The target is the molecular chaperone DnaK from Rhizobium.

Target sequence: MNIVEIKTELEDRRRGLEKRLAMIDSDLGQELDDDSSDRAIETENDEVLIGLERSGREELKAILSALDRIEKGDFGRCVLCGGDIGEPRLAALPFTPYCVECARETAKA

Starting minibinder sequence: SLFEEFMAKARKMPGNPLLQSYYAYVSMYYNKYKKLIKDGYDDTAKEVIDEISKDAELLIRRFKKLQ

All structures and binding effects described here come from computation rather than measurement.

In the first step, the binder mutation S21D has no appreciable effect on predicted binding. S21, in helix 2, hydrogen bonds to target R20, whereas aspartate forms a salt bridge with that arginine and rests against target M23. The charge pair may simply be worth about as much as the hydrogen bonding it replaces. The starting design remains the template, meaning the best design so far, on which each new mutation is made.

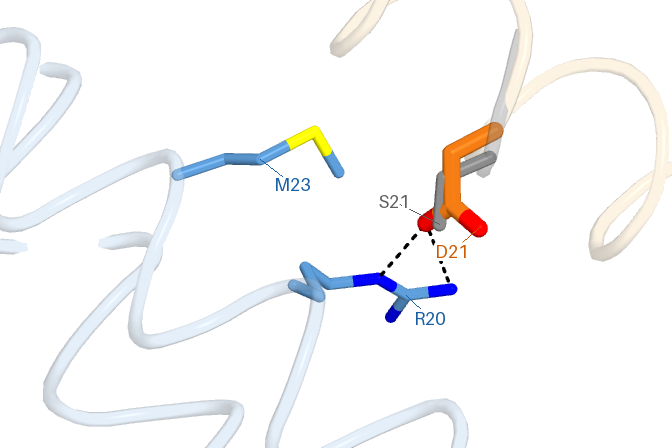
S21D beside target R20 and M23, with the old side chain in gray, the new one in orange and target residues in blue. Throughout, dashed lines are the polar contacts of just the one model drawn; some don't hold up in repeat predictions, and the text doesn't count them.

Introduce R62A in helix 3 and what you get is no real shift in predicted binding. In this template the arginine only grazes target N45, V48 and L49, and alanine keeps a glancing contact with V48. A side chain so loosely engaged probably has little to lose by being shortened. The template keeps R62.

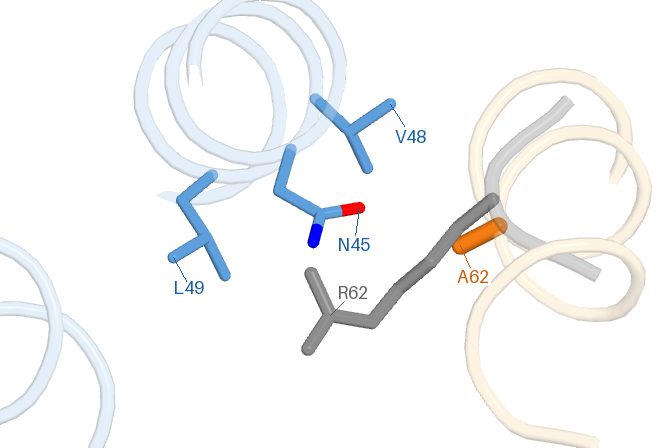
R62A with target N45, V48 and L49.

Modelled binding by the Y25L, K32E and L36K variant trails that of the template by a wide margin. In the template's helix 2, Y25 lies against target R20 and L36 against target A92, while K32 pairs with target E9 and hydrogen bonds to the backbone of target A91 and A92. The variant cannot be placed reliably on the target, so its contacts are unknown. Repulsion from target E9 and poorer packing are plausible causes, but no single mutation can be blamed. All three are dropped.

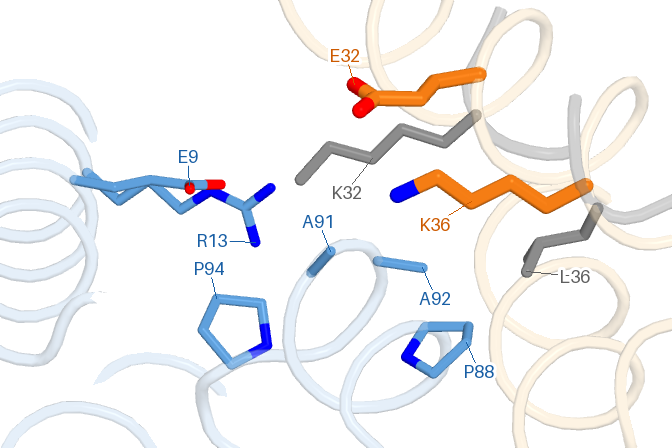
K32E and L36K laid onto the template's pose, near target E9, R13, P88, A91, A92 and P94.

The next step assesses D43P with K65L, and predicted binding is stronger than the template's. At the start of helix 3, proline gives up the aspartate's salt bridge to target R104 but packs against both that residue and target V100. At the far end, leucine settles against target E44 and N45, which lysine only brushed. Even polar residues offer carbon atoms for a nonpolar side chain to cover, which may help here, although the two mutations' contributions cannot be separated. Both enter the template.

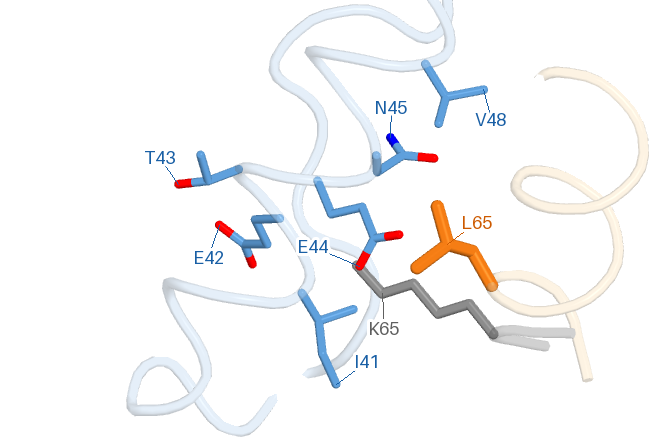
K65L among target I41, E44, N45 and V48.

Following F3P, predicted binding to the target is enhanced. Neither phenylalanine nor proline at this helix 1 position makes a lasting contact with the target. Elsewhere, binder E51 is no longer close to the like-charged target E59, while binder L18 and E47 lose their packing against target R20 and L93, respectively. These contacts do not clearly explain the gain. Proline often suits the first turn of a helix, so the effect may come through the binder's own fold. F3P is carried forward.

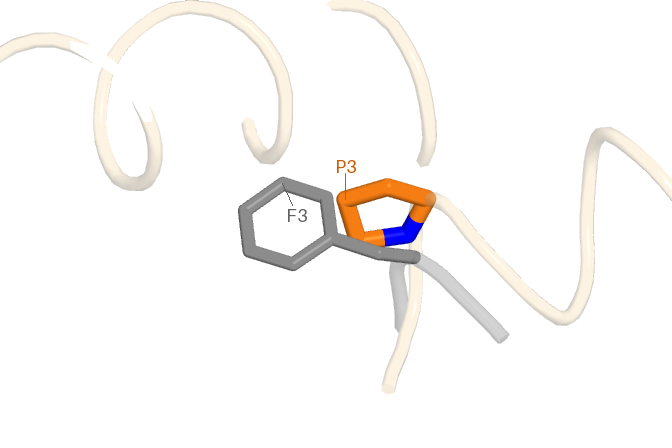
F3P, with no target residue close enough to be drawn.

Y22V is a large loss for predicted binding. Y22 reaches from helix 2 to lie against target R20 and L52, and with valine in its place no dependable bound arrangement emerges. Valine is probably too short to span the surface covered by the ring, and its branching near the backbone also suits helices poorly. Because this mutation is made alone, it marks Y22 as important, and the tyrosine stays.

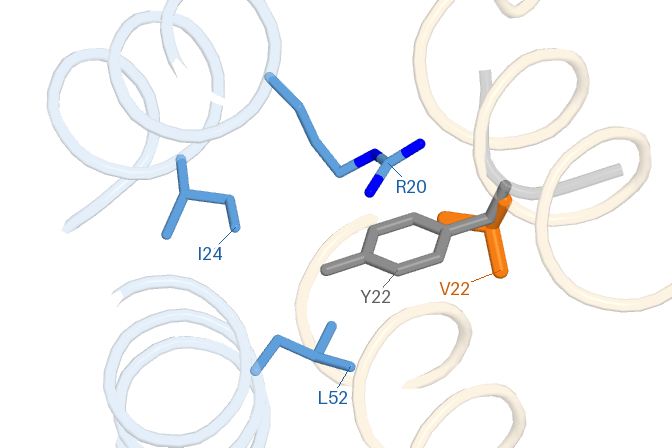
Y22V laid onto the template's pose, with target R20, I24 and L52.

Together, K32S, P43D and E51M improve predicted binding. Serine at binder position 32 gives up the salt bridge to target E9 and the hydrogen bond to target A91, but it also removes a positive charge from beside target R13. The restored D43 regains its salt bridge with target R104. In helix 3, M51 packs against target L93, whereas glutamate only skimmed target S55. Less repulsion, a recovered charge pair and new hydrophobic contact could each contribute, and all three mutations join the template.

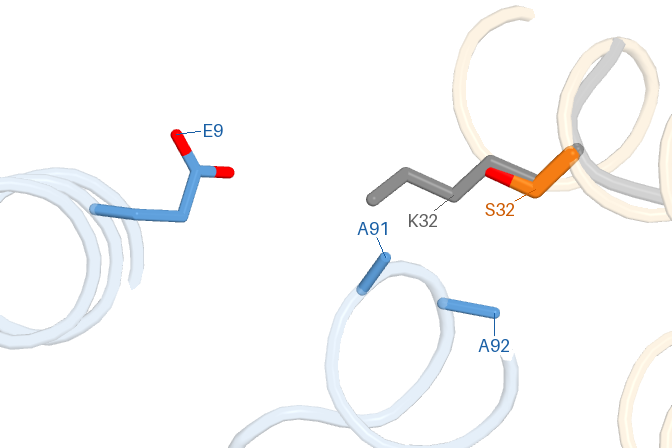
K32S with target E9, A91 and A92.

Introduce D55L and the result is essentially no shift in computed binding. D55, in helix 3, rests against target L52 and hydrogen bonds to target S55, while leucine makes only slight contact with either. Other changes, including a salt bridge from binder R61 to target E47, may compensate. A more hydrophobic side chain does not automatically pack better, and the template retains D55.

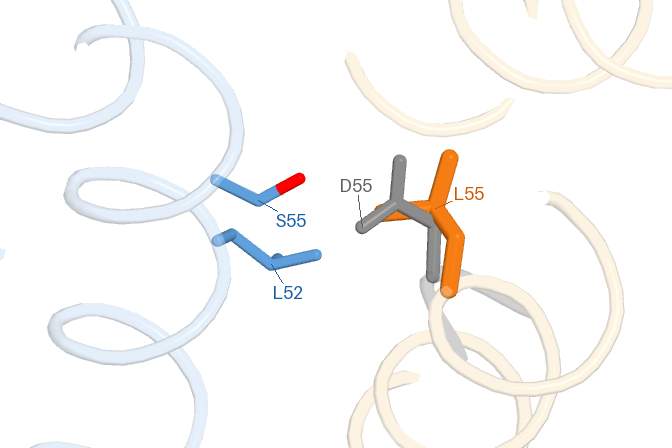
D55L next to target L52 and S55.

Predicted binding by the Y23F, Y41D and T44S variant resembles that of the template. Binder position 23 has no persistent target contact with either ring. In the loop before helix 3, Y41D trades packing on target P88 for light contact with target R89 and V100. S44 keeps the threonine's hydrogen bond and packing with target R89, suggesting that the shared hydroxyl matters more than the extra methyl group. None of these mutations is kept.

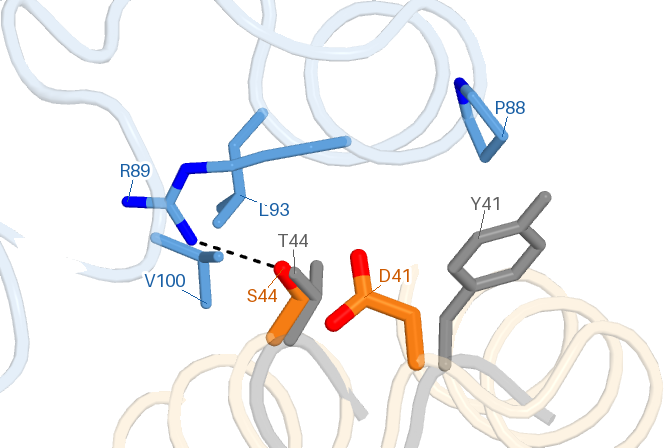
T44S and Y41D with target P88, R89, L93 and V100.

When the L58E and L65Y variant is assessed, its predicted binding is weaker than the template's. L58, in helix 3, covers target V48, G51 and L52, but glutamate holds on to L52 alone. Tyrosine at binder position 65 keeps the contact with target E44 and loses that with N45. Placing a carboxylate against a nonpolar patch is a likely cost, since it must shed water without gaining a partner, though L65Y may share the blame. Both leucines stay.

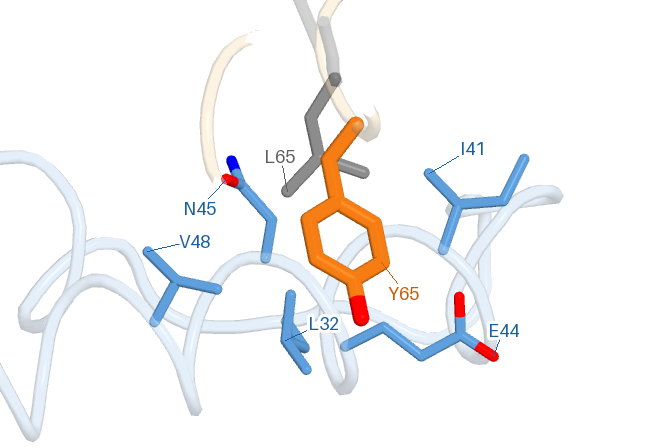
L65Y with target L32, I41, E44, N45 and V48.

Following L59M and R61K, both in helix 3, modelled binding is practically unaltered. Methionine lies against target L52 just as leucine does. Lysine preserves the arginine's packing on target V48 but not its salt bridge to target E44, which suggests that this charge pair adds little. The template is unchanged.

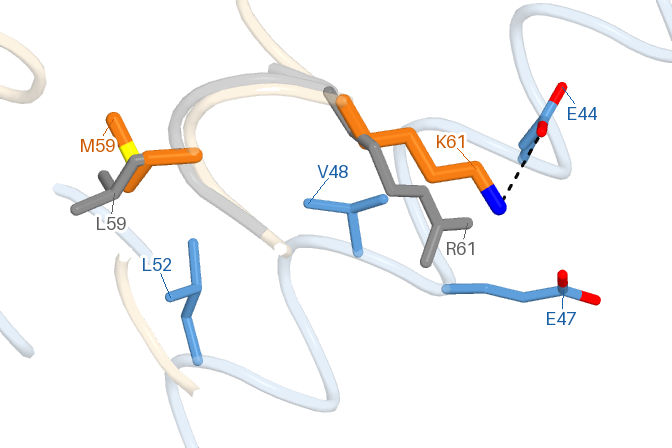
R61K and L59M with target E44, E47, V48 and L52.

L59F is a loss for predicted binding. Phenylalanine still meets target L52, but binder L58 loses its packing on target V48, and binder R62 loses a hydrogen bond to target N45. Since flexible methionine is tolerated in the previous step, a reasonable inference is that the rigid, bulkier ring disturbs the fit of its neighbors. L59 is retained.

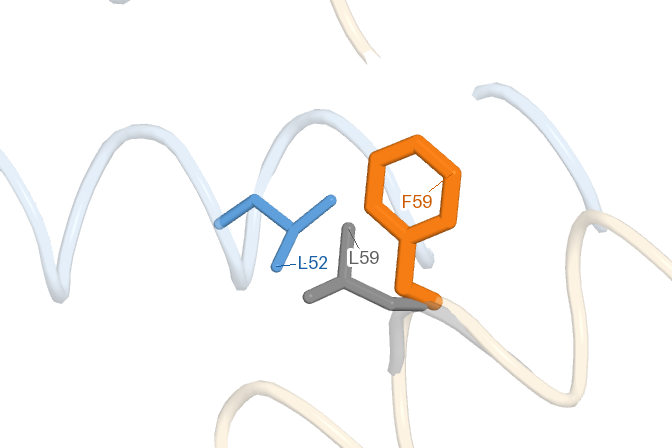
L59F beside target L52.

D43N has no notable effect on predicted binding. The aspartate packs against target V100 and pairs with target R104, whereas neutral asparagine loses the salt bridge and only skims V100. A salt bridge can look valuable yet add little, perhaps because water satisfies both charges nearly as well. The template continues with D43.

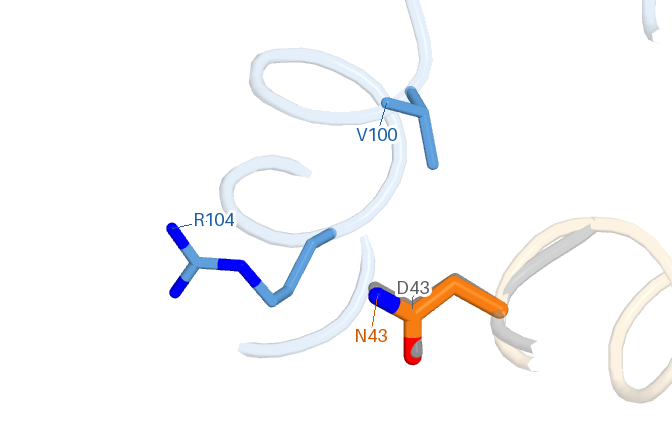
D43N with target V100 and R104.

Introduce L18R, L58D and R62N and what you get is a decline in predicted binding. L18, in helix 2, contacts target R20, M23 and I24, while arginine keeps only M23 and adds a salt bridge to target D27. Binder D58 loses target V48 and G51, much as glutamate does. Binder N62 rests on target V48, giving up the arginine's contacts with target D27, N45 and L49. The causes are entangled, but an acid at position 58 again accompanies a poorer result. The set is discarded.

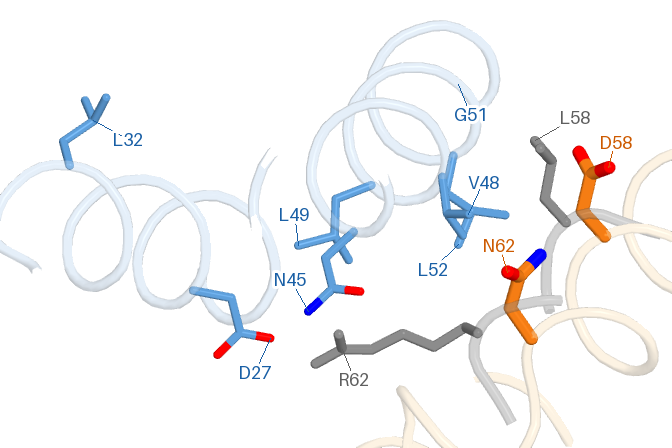
R62N and L58D with target D27, N45, V48, L49, G51 and L52.

Computed binding by the Y41D, D43E and I49L variant resembles that of the template. Binder D41 again lets go of target P88, while E43 reproduces the aspartate's packing on target V100 and salt bridge to target R104. Position 49, in the binder's helix 3, makes no regular target contact either way. With Y41D now in two neutral combinations, the P88 contact looks dispensable. The template stays as it is.

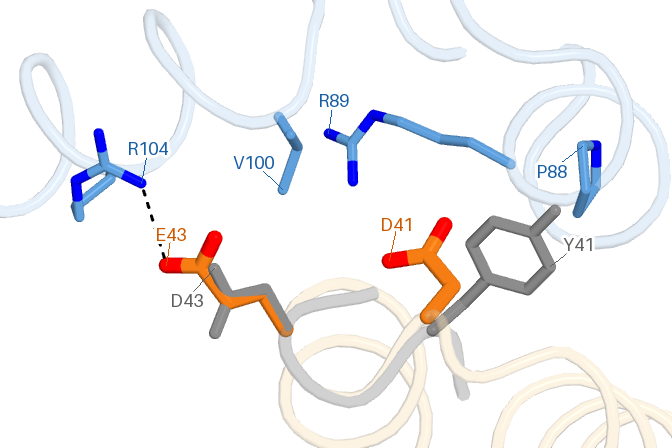
D43E and Y41D with target P88, R89, V100 and R104.

This step assesses R62Y, and its predicted binding is stronger than the template's. In the current template, R62 forms a salt bridge with target D27, hydrogen bonds to target N45 and touches target L49. Tyrosine forgoes the polar interactions and packs against both target V48 and L49. Covering this hydrophobic pair with a broad ring seems to be worth more, which also fits the lack of gain from the much smaller alanine. Y62 enters the template.

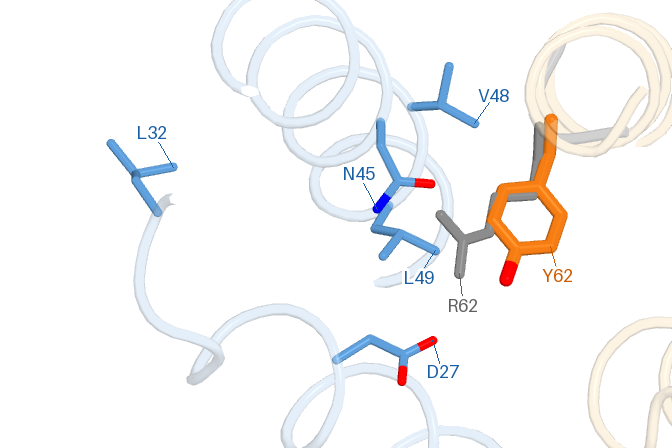
R62Y with target D27, N45, V48 and L49.

Following M28R, Y41D and Y62R, modelled binding is reduced. In helix 2, M28 lies against target R13, whereas arginine pairs with target E9 but brings its positive charge close to R13. Binder D41 once more loses target P88, and binder R62 recovers its polar contacts at the expense of packing on target V48. Undoing the previous step probably accounts for some of the loss, and repulsion at position 28 may add to it. None of the three is adopted.

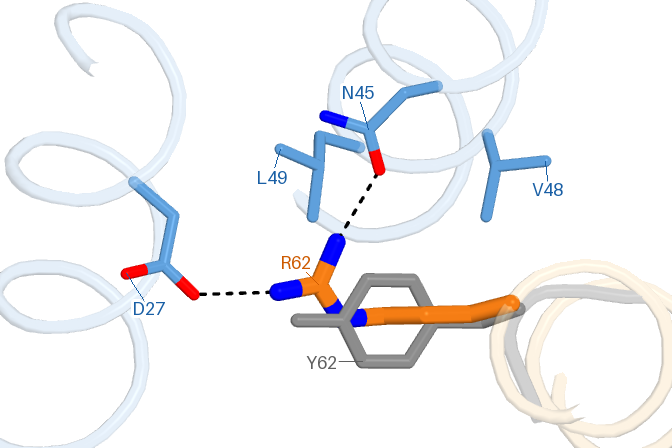
Y62R with target D27, N45, V48 and L49.

M28S is about neutral for predicted binding. The short serine loses the methionine's packing against target R13 and finds no lasting contact in its place, so that packing appears to contribute little. The template keeps M28.

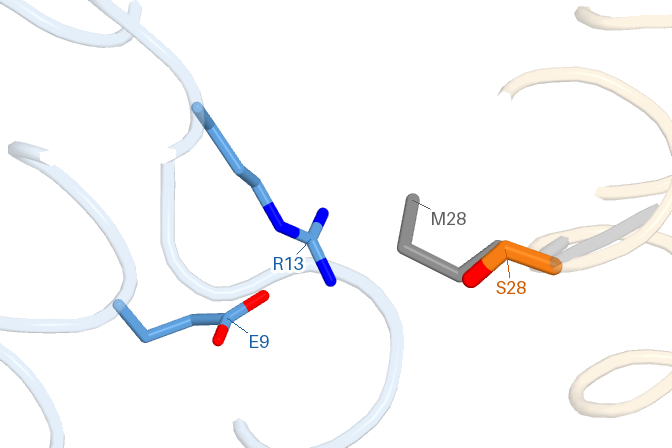
M28S with target E9 and R13.

The best design overall is the template established by R62Y. It differs from the start by F3P, K32S, E51M, R62Y and K65L, its interface is modelled with confidence, and it is predicted to bind far better.

Final minibinder sequence: SLPEEFMAKARKMPGNPLLQSYYAYVSMYYNSYKKLIKDGYDDTAKEVIDMISKDAELLIRYFKLLQ

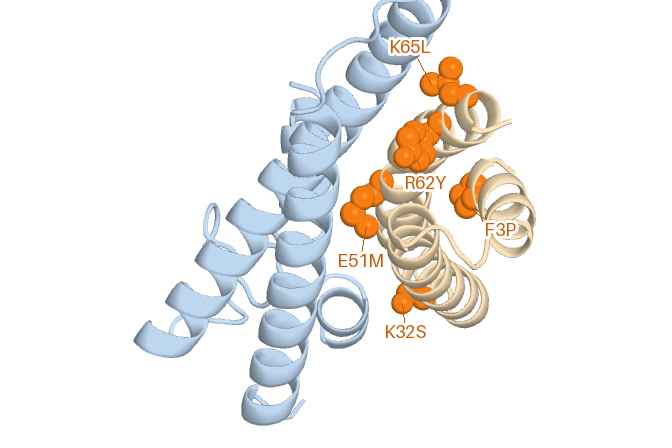
The whole final complex, with the target in pale blue, the binder in pale orange and the side chains that differ from the start as orange spheres.

The predictions favor a binder that covers this target's nonpolar patches with well-fitted side chains from helices 2 and 3. In helix 2, they favor the ring of Y22 across target R20 and L52, flanked by binder L18 and Y25. In helix 3, they favor leucine at 58, leucine or methionine at 59 and tyrosine at 62, which together cover target V48, L49 and L52. Binder M51 on target L93, binder L65 on target E44 and N45, and a small neutral residue at 32 also look useful, though each gains only in combination. Proline at 3 helps without a steady target contact, while binder positions 21, 43 and 55 accept alternatives.

The predictions disfavor shrinking binder Y22 to valine and enlarging L59 to phenylalanine. On the less direct evidence of combined mutations, they also argue against an acid at binder position 58, arginine at 18 or 28, and Y25L, K32E and L36K together. Overall, they tend to reward close packing on this surface more than an extra salt bridge.